Scientist: The target is a transposase family protein from Paenibacillus.

Target sequence: MFAVNFNEGQLEQLLHIPEPWYIDQVSFNLELNQLDVYVKFRKRALFTCSDCGATHQPVKDIVDRDRTWRHLNFFEYPCYIHAELPRTDCGSCNRMMRVNVPWALDKPKHY

Starting nanobody sequence: QVQLQESGGGLVQPGGSLRLSCAASGSISNIFIVGWYRQAPGKQREQVATILFNFNETYADSVKGRFTISRDNAKNTVYLQMNSLKPEDTAVYYCNAKLVTSSGRLGESWGQGTQVTVSS

Computed backbone of the complex, before any changes:
């Protein structure tokens, strides 16, 4: 079958989107000629505390509902990842910290 | 590990029509974008039309309104319908497939090309 079948698992590997994150939607914006990848995290996702490194910390809340990262180009197309950014409530250090996302090169868009 | 075979080229008079076919074989489930490119003698290869995973189509300005890209998933084939052909459309036309491998890497495959000649 010569279908342009999009395998989200392969794109997750290409873009470094590991569990507990997953691709919710992929769209191509014809007017901007760009790929937009919308990711979410699983219910009951556990993250590593970005301050002390303690693993398996639960999500407390969402602090950035519309965060965008520029990823490396997908072939000739600009590629953007969109997500809501959670904070953990770390039981080890008792701090609430924004998670580090695995696809970022530490170039966040801070506001 | 995708092989592409173009067909449907030939000699046609100005104003005429041709339909190019690009048949894919091999590991085709990984294809994200299929496109038609062309190269005239002494010129760089240029994009003509693409069809993406979500069926969005793009066209070079020089062919908008005259060319239509489409696909037939049952036949593993992408088509380029070329209408209102002009001498400047004369070129070798190539099919291209862009894919993401099972290991999460980018891959690309090209066909061998088919000649289109528009001449009175």
């Amino acid at each position: 079958m010569f279908a342009v079948n999009f395998n989200e698992g392969q794109l997750e590997q290409l873009l470094h989107i590991p569990e507990p994150w997953y691709i919710d939607q992929v769209s191509f914006n014809l007017e901007l000629n760009q790929l937009d990848v919308y990711v979410k995290f699983r219910k009951r996702a556990l993250f590593t505390c970005s301050d002390c490194g303690a693993t398996h910390q639960p999500v407390k809340d969402i602090v950035d509902r519309d965060r965008t990262w520029r990823h490396l180009n997908f072939f000739e197309y600009p590629c953007y990842i969109h997500a809501e950014l959670p904070r953990t409530d770390c039981g080890s250090c008792n701090r609430m910290m924004r998670v580090n996302v695995p696809w970022a090169l530490d170039k966040p868009k801070h506001y | 590990q995708v092989q592409l075979q173009e067909s449907g080229g030939g000699l046609v008079q100005p104003g005429g029509s041709l339909r190019l076919s690009c048949a894919a074989s091999g590991s085709i489930s990984n294809i994200f974008i299929v496109g038609w490119y062309r190269q005239a003698p002494g010129k760089q290869r240029e994009q003509v039309a693409t069809i993406l995973f979500n069926f969005n189509e793009t066209y070079a300005d020089s062919v908008k309104g005259r060319f239509t890209i489409s696909r037939d998933n049952a036949k593993n084939t992408v088509y380029l319908q070329m209408n209102s052909l002009k001498p400047e459309d004369t070129a070798v036309y190539y099919c291209n497939a862009k894919l993401v491998t099972s290991s999460g890497r980018l891959g690309e495959s090209w066909g061998q090309g088919t000649q289109v000649t528009v001449s009175s």

Nothing here is measured; structures and binding outcomes alike are model predictions.

Following F32L, how does the binder compare with the starting design?

Colleague: It is predicted to bind worse, so the start remains the baseline. In the binder's CDR1, F32 rests against target F6 and F74. Leucine yields no reliable pose to examine, but this aromatic patch may need a ring.

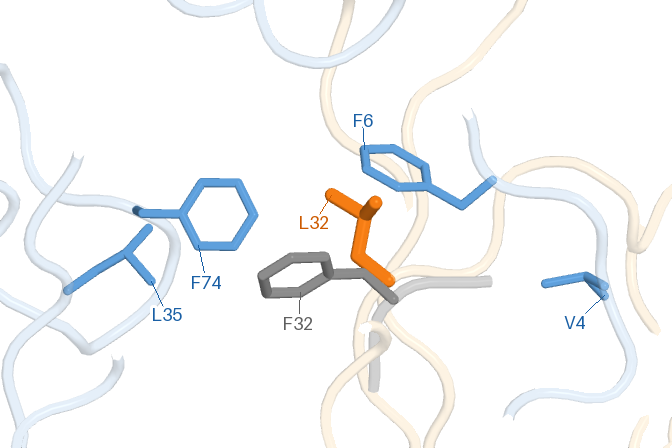
F32L is shown with target V4, F6, L35 and F74, the old side chain in gray, the new in orange and target residues in blue. Dashes in these pictures mark polar contacts in a single prediction; only those that persist from model to model count as bonds in the text.

Scientist: Is F53M, in CDR2, a favourable mutation?

Colleague: It is neutral in the prediction and is not kept. Phenylalanine touches target V4 and F6, while methionine touches N5 and F6, apparently a fair exchange.

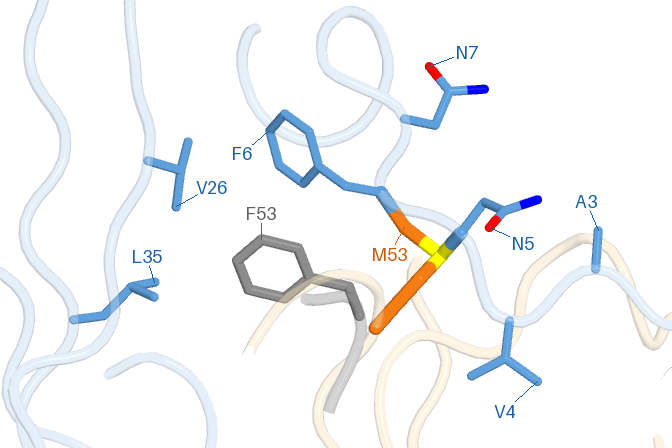
F53M is shown with target residues including V4, N5 and F6.

Scientist: What happens to binding if we go with T50L?

Colleague: Predicted binding improves, and L50 joins the baseline. Threonine at this CDR2 position only grazes target Y77, whereas leucine reaches target F28, plausibly a good partner for a larger hydrophobic side chain. Binder L52, F53 and V100 also gain contacts with target S27, E8 and F6, respectively.

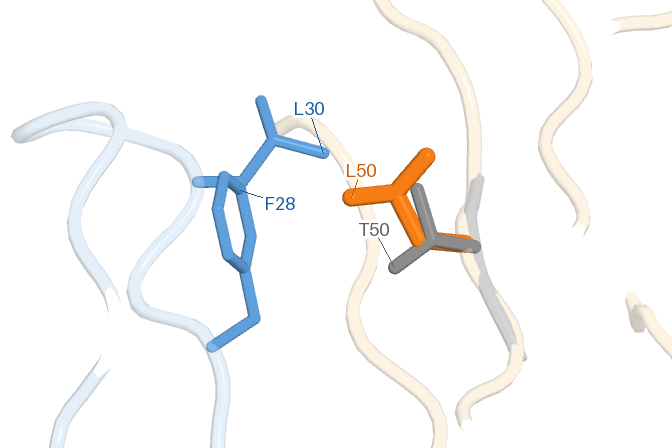
T50L is shown with target F28 and L30, the old binder overlaid on the new pose.

Scientist: How does the G107L variant fare against that baseline?

Colleague: It fares worse in the model and is dropped. Glycine and leucine alike merely brush target F75 from this CDR3 position. Binder Q47 gains contact with target Y77, so the contacts leave the decline unexplained.

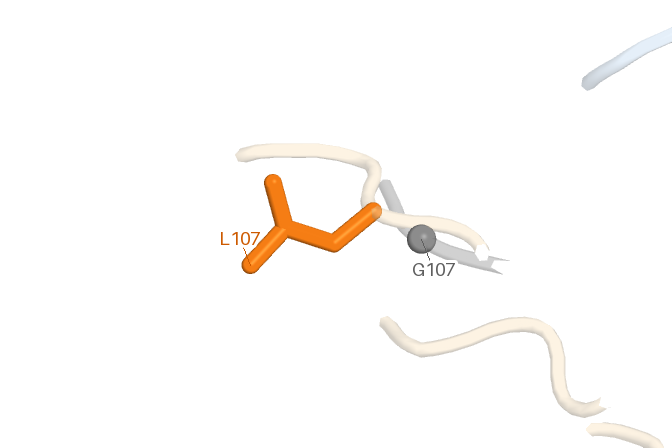
G107L is shown with no target residue near enough to draw.

Scientist: Following F53Y, how does binding compare with the baseline?

Colleague: It is predicted to be better, so Y53 is carried forward. The ring still lies against target F6, E8 and V26, though no longer N7 and L11, and it adds a hydrogen bond to E8. A hydroxyl suits that acidic neighbour, which may explain the gain. Elsewhere, binder T58 and D61 form hydrogen bonds with target L30 and E31.

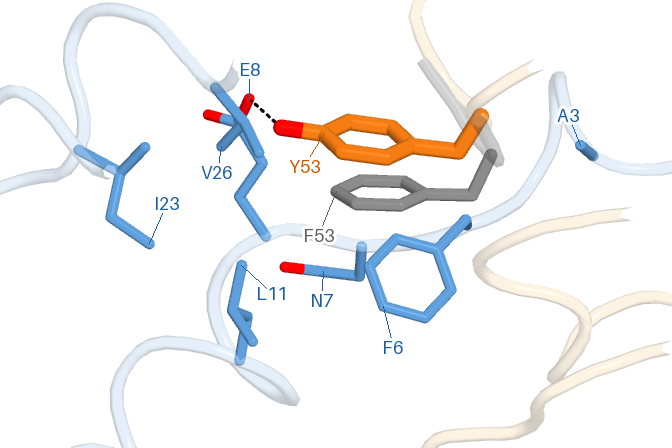
F53Y is shown with target residues including F6, E8 and V26.

Scientist: Would L50M be a favourable change?

Colleague: The model finds it neither helpful nor harmful, and L50 stays. Methionine keeps leucine's contacts with target F28 and L30 and adds Y77, while binder K64 gains a salt bridge to target E31. Extra contacts need not bring an advantage.

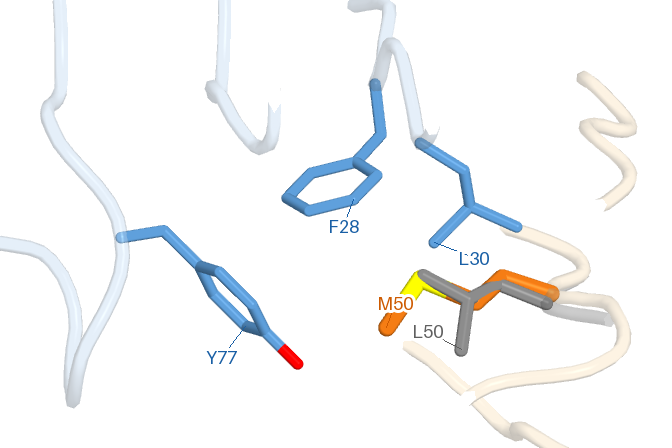
L50M is shown with target F28, L30 and Y77.

Scientist: What happens with T58I, in CDR2?

Colleague: Predicted binding is roughly unchanged, so T58 remains. Isoleucine still sits against target F28 and L30 but cannot make threonine's hydrogen bond to the L30 backbone. Some packing on target V26 and L30 also disappears elsewhere. That hydrogen bond seems dispensable here.

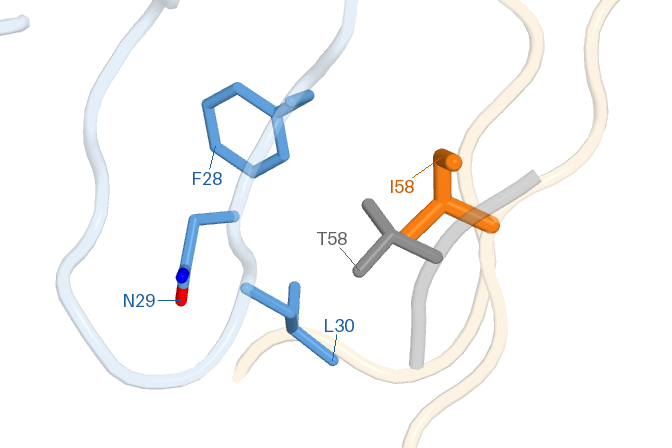
T58I is shown with target F28, N29 and L30.

Scientist: How does the S103T variant fare?

Colleague: About equally in the prediction, and it is not adopted. Either side chain at this CDR3 position only skims target Q13, so the added methyl group probably has little to act on.

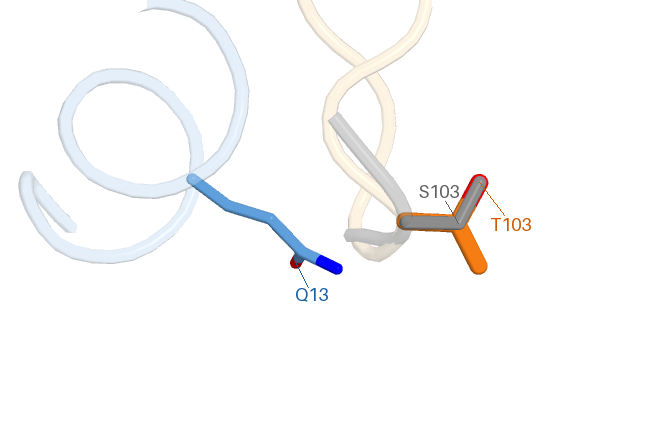
S103T is shown with target Q13.

Scientist: After K98D, how does the binder compare with the baseline?

Colleague: It is predicted to bind far worse, so K98 stays. This CDR3 lysine lies along target F75 and Y77 and forms a salt bridge with E76. Aspartate keeps the F75 contact and hydrogen-bonds to Y77, but places a negative charge beside E76. Turning attraction into repulsion is the likely cost. Binder N30 and Y37 also lose hydrogen bonds to the target.

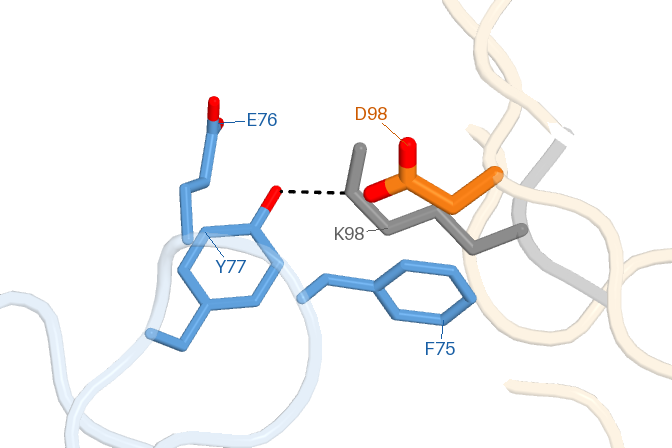
K98D is shown with target F75, E76 and Y77.

Scientist: Is K98W favourable for binding?

Colleague: No, it is strongly unfavourable in the model and is discarded. Tryptophan contacts target F74 as well as F75 and Y77, but the salt bridge is gone, the pose shifts, and binder F32 loses target V26 and L35. Both replacements remove the pairing with target E76, suggesting that the positive charge matters, though bulk may also hurt here.

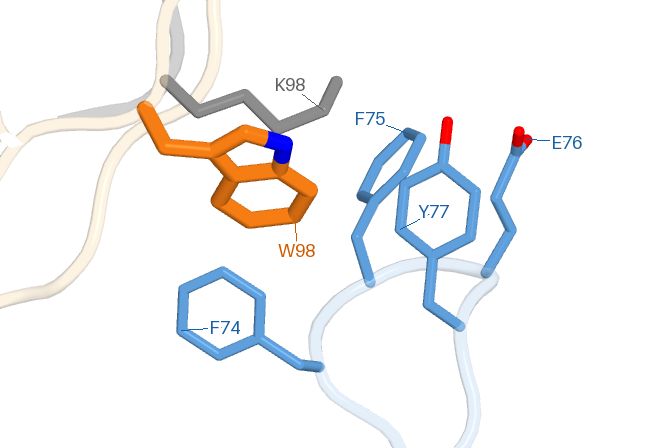
K98W is shown with target F74, F75, E76 and Y77.

Scientist: What happens if we go with S29Y, in CDR1?

Colleague: Predicted binding hardly moves, and the baseline stands. Serine is only loosely near target M1, N5, F6 and Q10, and tyrosine finds no consistent partner, so this position appears peripheral.

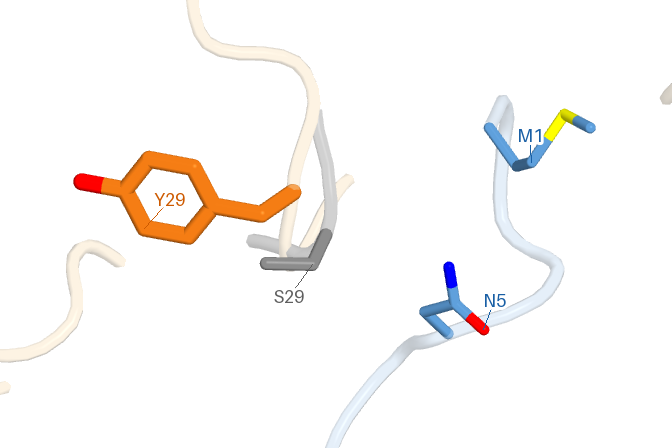
S29Y is shown with target M1 and N5.

Scientist: How does V100I fare against the baseline?

Colleague: It fares better in the model and is kept. In CDR3, valine touches target F6, Q10, L14 and F74, and its backbone hydrogen-bonds to Q10. Isoleucine settles against Q10, L11 and L14, and its extra carbon may fit that helical surface more closely. Binder N30 also gains contact with target F6 and a hydrogen bond to the N7 backbone, although binder Y37 and Q47 lose their bonds to target Y77.

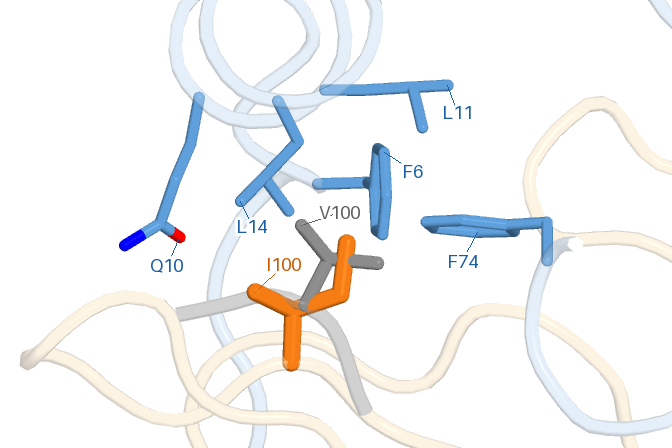
V100I is shown with target F6, Q10, L11, L14 and F74.

Scientist: Following Y53F, how does binding compare?

Colleague: It is predicted to be far worse, so Y53 is retained. Phenylalanine still meets target F6, E8 and V26 but loses L11 and the hydrogen bond to E8. Binder N30 also loses its hold on target F6, N7 and Q10. As only a hydroxyl is removed, this step supports that group's importance.

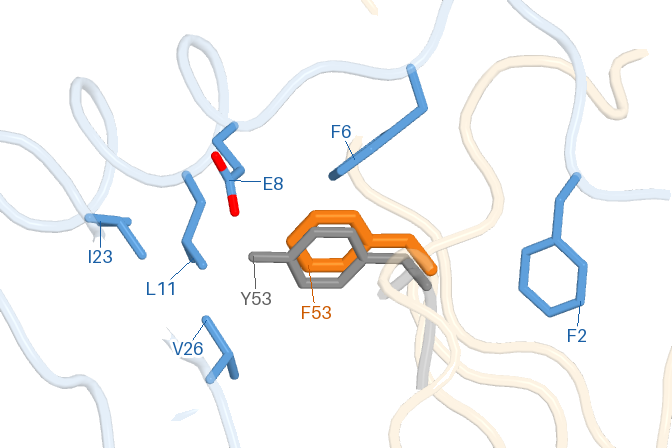
Y53F is shown with target residues including F6, E8, L11 and V26.

Scientist: Are G26S and Y53W favourable together?

Colleague: No, the pair is computed to be highly unfavourable, and neither is kept. Binder position 26, in CDR1, has no lasting target contact before or after. Tryptophan, like phenylalanine, touches target F6, E8 and V26 without the L11 contact or the E8 hydrogen bond. That makes Y53W a plausible cause, but this step cannot separate the mutations.

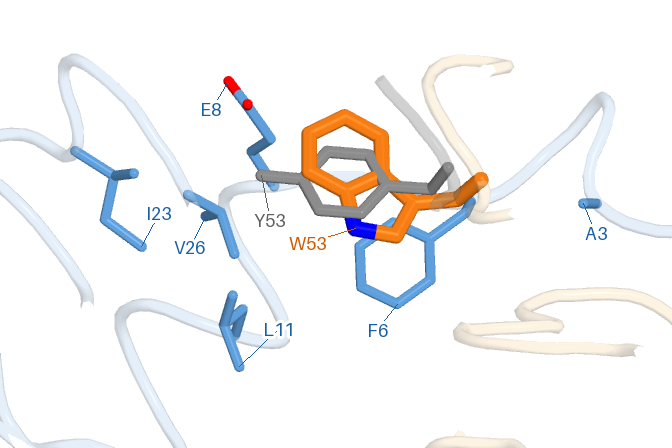
Y53W is shown with target residues including F6, E8, L11 and V26.

Scientist: What happens to binding with G104N?

Colleague: It is expected to stay about the same, so G104 remains. This CDR3 glycine grazes target Q10 and L14, while asparagine hydrogen-bonds to Q10 and Q13. Binder S102 loses its backbone bond to target Q10, however, perhaps offsetting the gain.

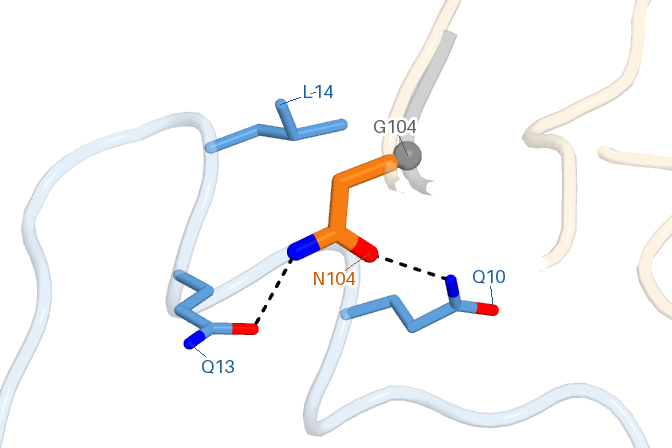
G104N is shown with target Q10, Q13 and L14.

Scientist: How does a variant with both L50T and S102R fare?

Colleague: It fares better in the prediction, and both enter the baseline. Threonine at binder position 50 now touches target F28, as leucine does. In CDR3, arginine keeps serine's backbone hydrogen bond to target Q10. Elsewhere, binder I33, N73 and N76 gain target F28, F2 and M1, respectively, while contacts with target V26, L30 and N33 are lost. These contacts offer no clear explanation, and neither mutation can be credited alone.

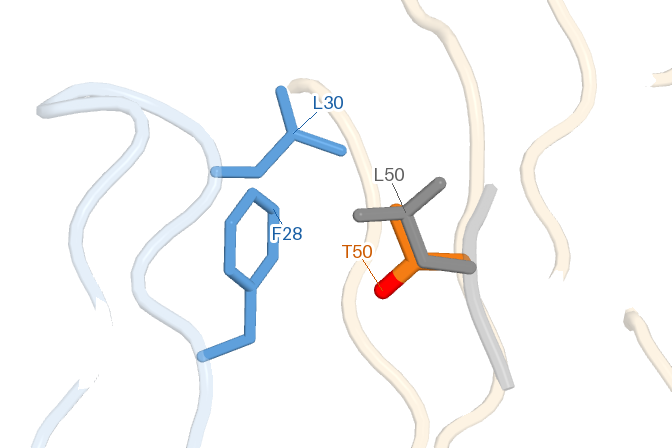
L50T is shown with target F28 and L30.

Scientist: Following T101Y, how does the binder compare with that baseline?

Colleague: It is predicted to bind far worse, and T101 stays. The backbone of this CDR3 threonine hydrogen-bonds to target Q10, which tyrosine scarcely reaches. Binder I100 picks up a bond to target Q10, but binder I28 and N30 lose contacts with target M1, F6 and N7. The bulky ring may disturb how the loops sit.

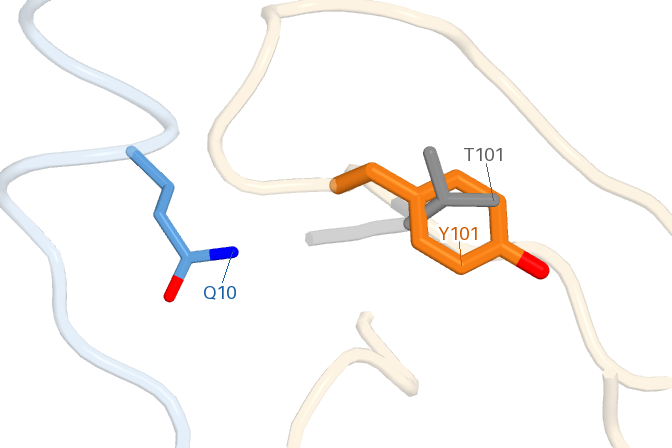
T101Y is shown with target Q10.

Scientist: Which design is best overall?

Colleague: The one carrying F53Y, V100I and S102R, with position 50 back at threonine. It is predicted to bind far better than the start, and its interface is modelled with confidence.

Final sequence: QVQLQESGGGLVQPGGSLRLSCAASGSISNIFIVGWYRQAPGKQREQVATILYNFNETYADSVKGRFTISRDNAKNTVYLQMNSLKPEDTAVYYCNAKLITRSGRLGESWGQGTQVTVSS

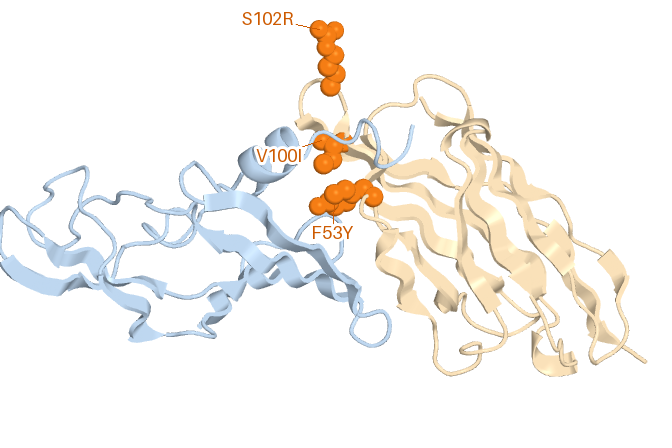
The final complex is shown with the target in pale blue, the binder in pale orange and side chains that differ from the start as orange spheres.

Scientist: What does this target want from a binder?

Colleague: The predictions favour hydrophobic packing supported by well-placed polar groups. On the binder, that means phenylalanine at 32 against target F6 and F74, tyrosine at 53 to hydrogen-bond with target E8, lysine at 98 to pair with target E76, and isoleucine at 100 against the helix around target Q10 and L14. They also favour keeping T101, whose backbone bonds to target Q10. At binder position 50, leucine, methionine and threonine can each reach target F28, though the return to threonine is supported only alongside R102.

The predictions argue against swapping the binder's F32 for leucine, removing the Y53 hydroxyl, making position 98 acidic or bulky and aromatic, or placing tyrosine at 101 or leucine at 107. The mutations tried at 29, 58, 103 and 104 bring no predicted advantage, even where they add hydrogen bonds.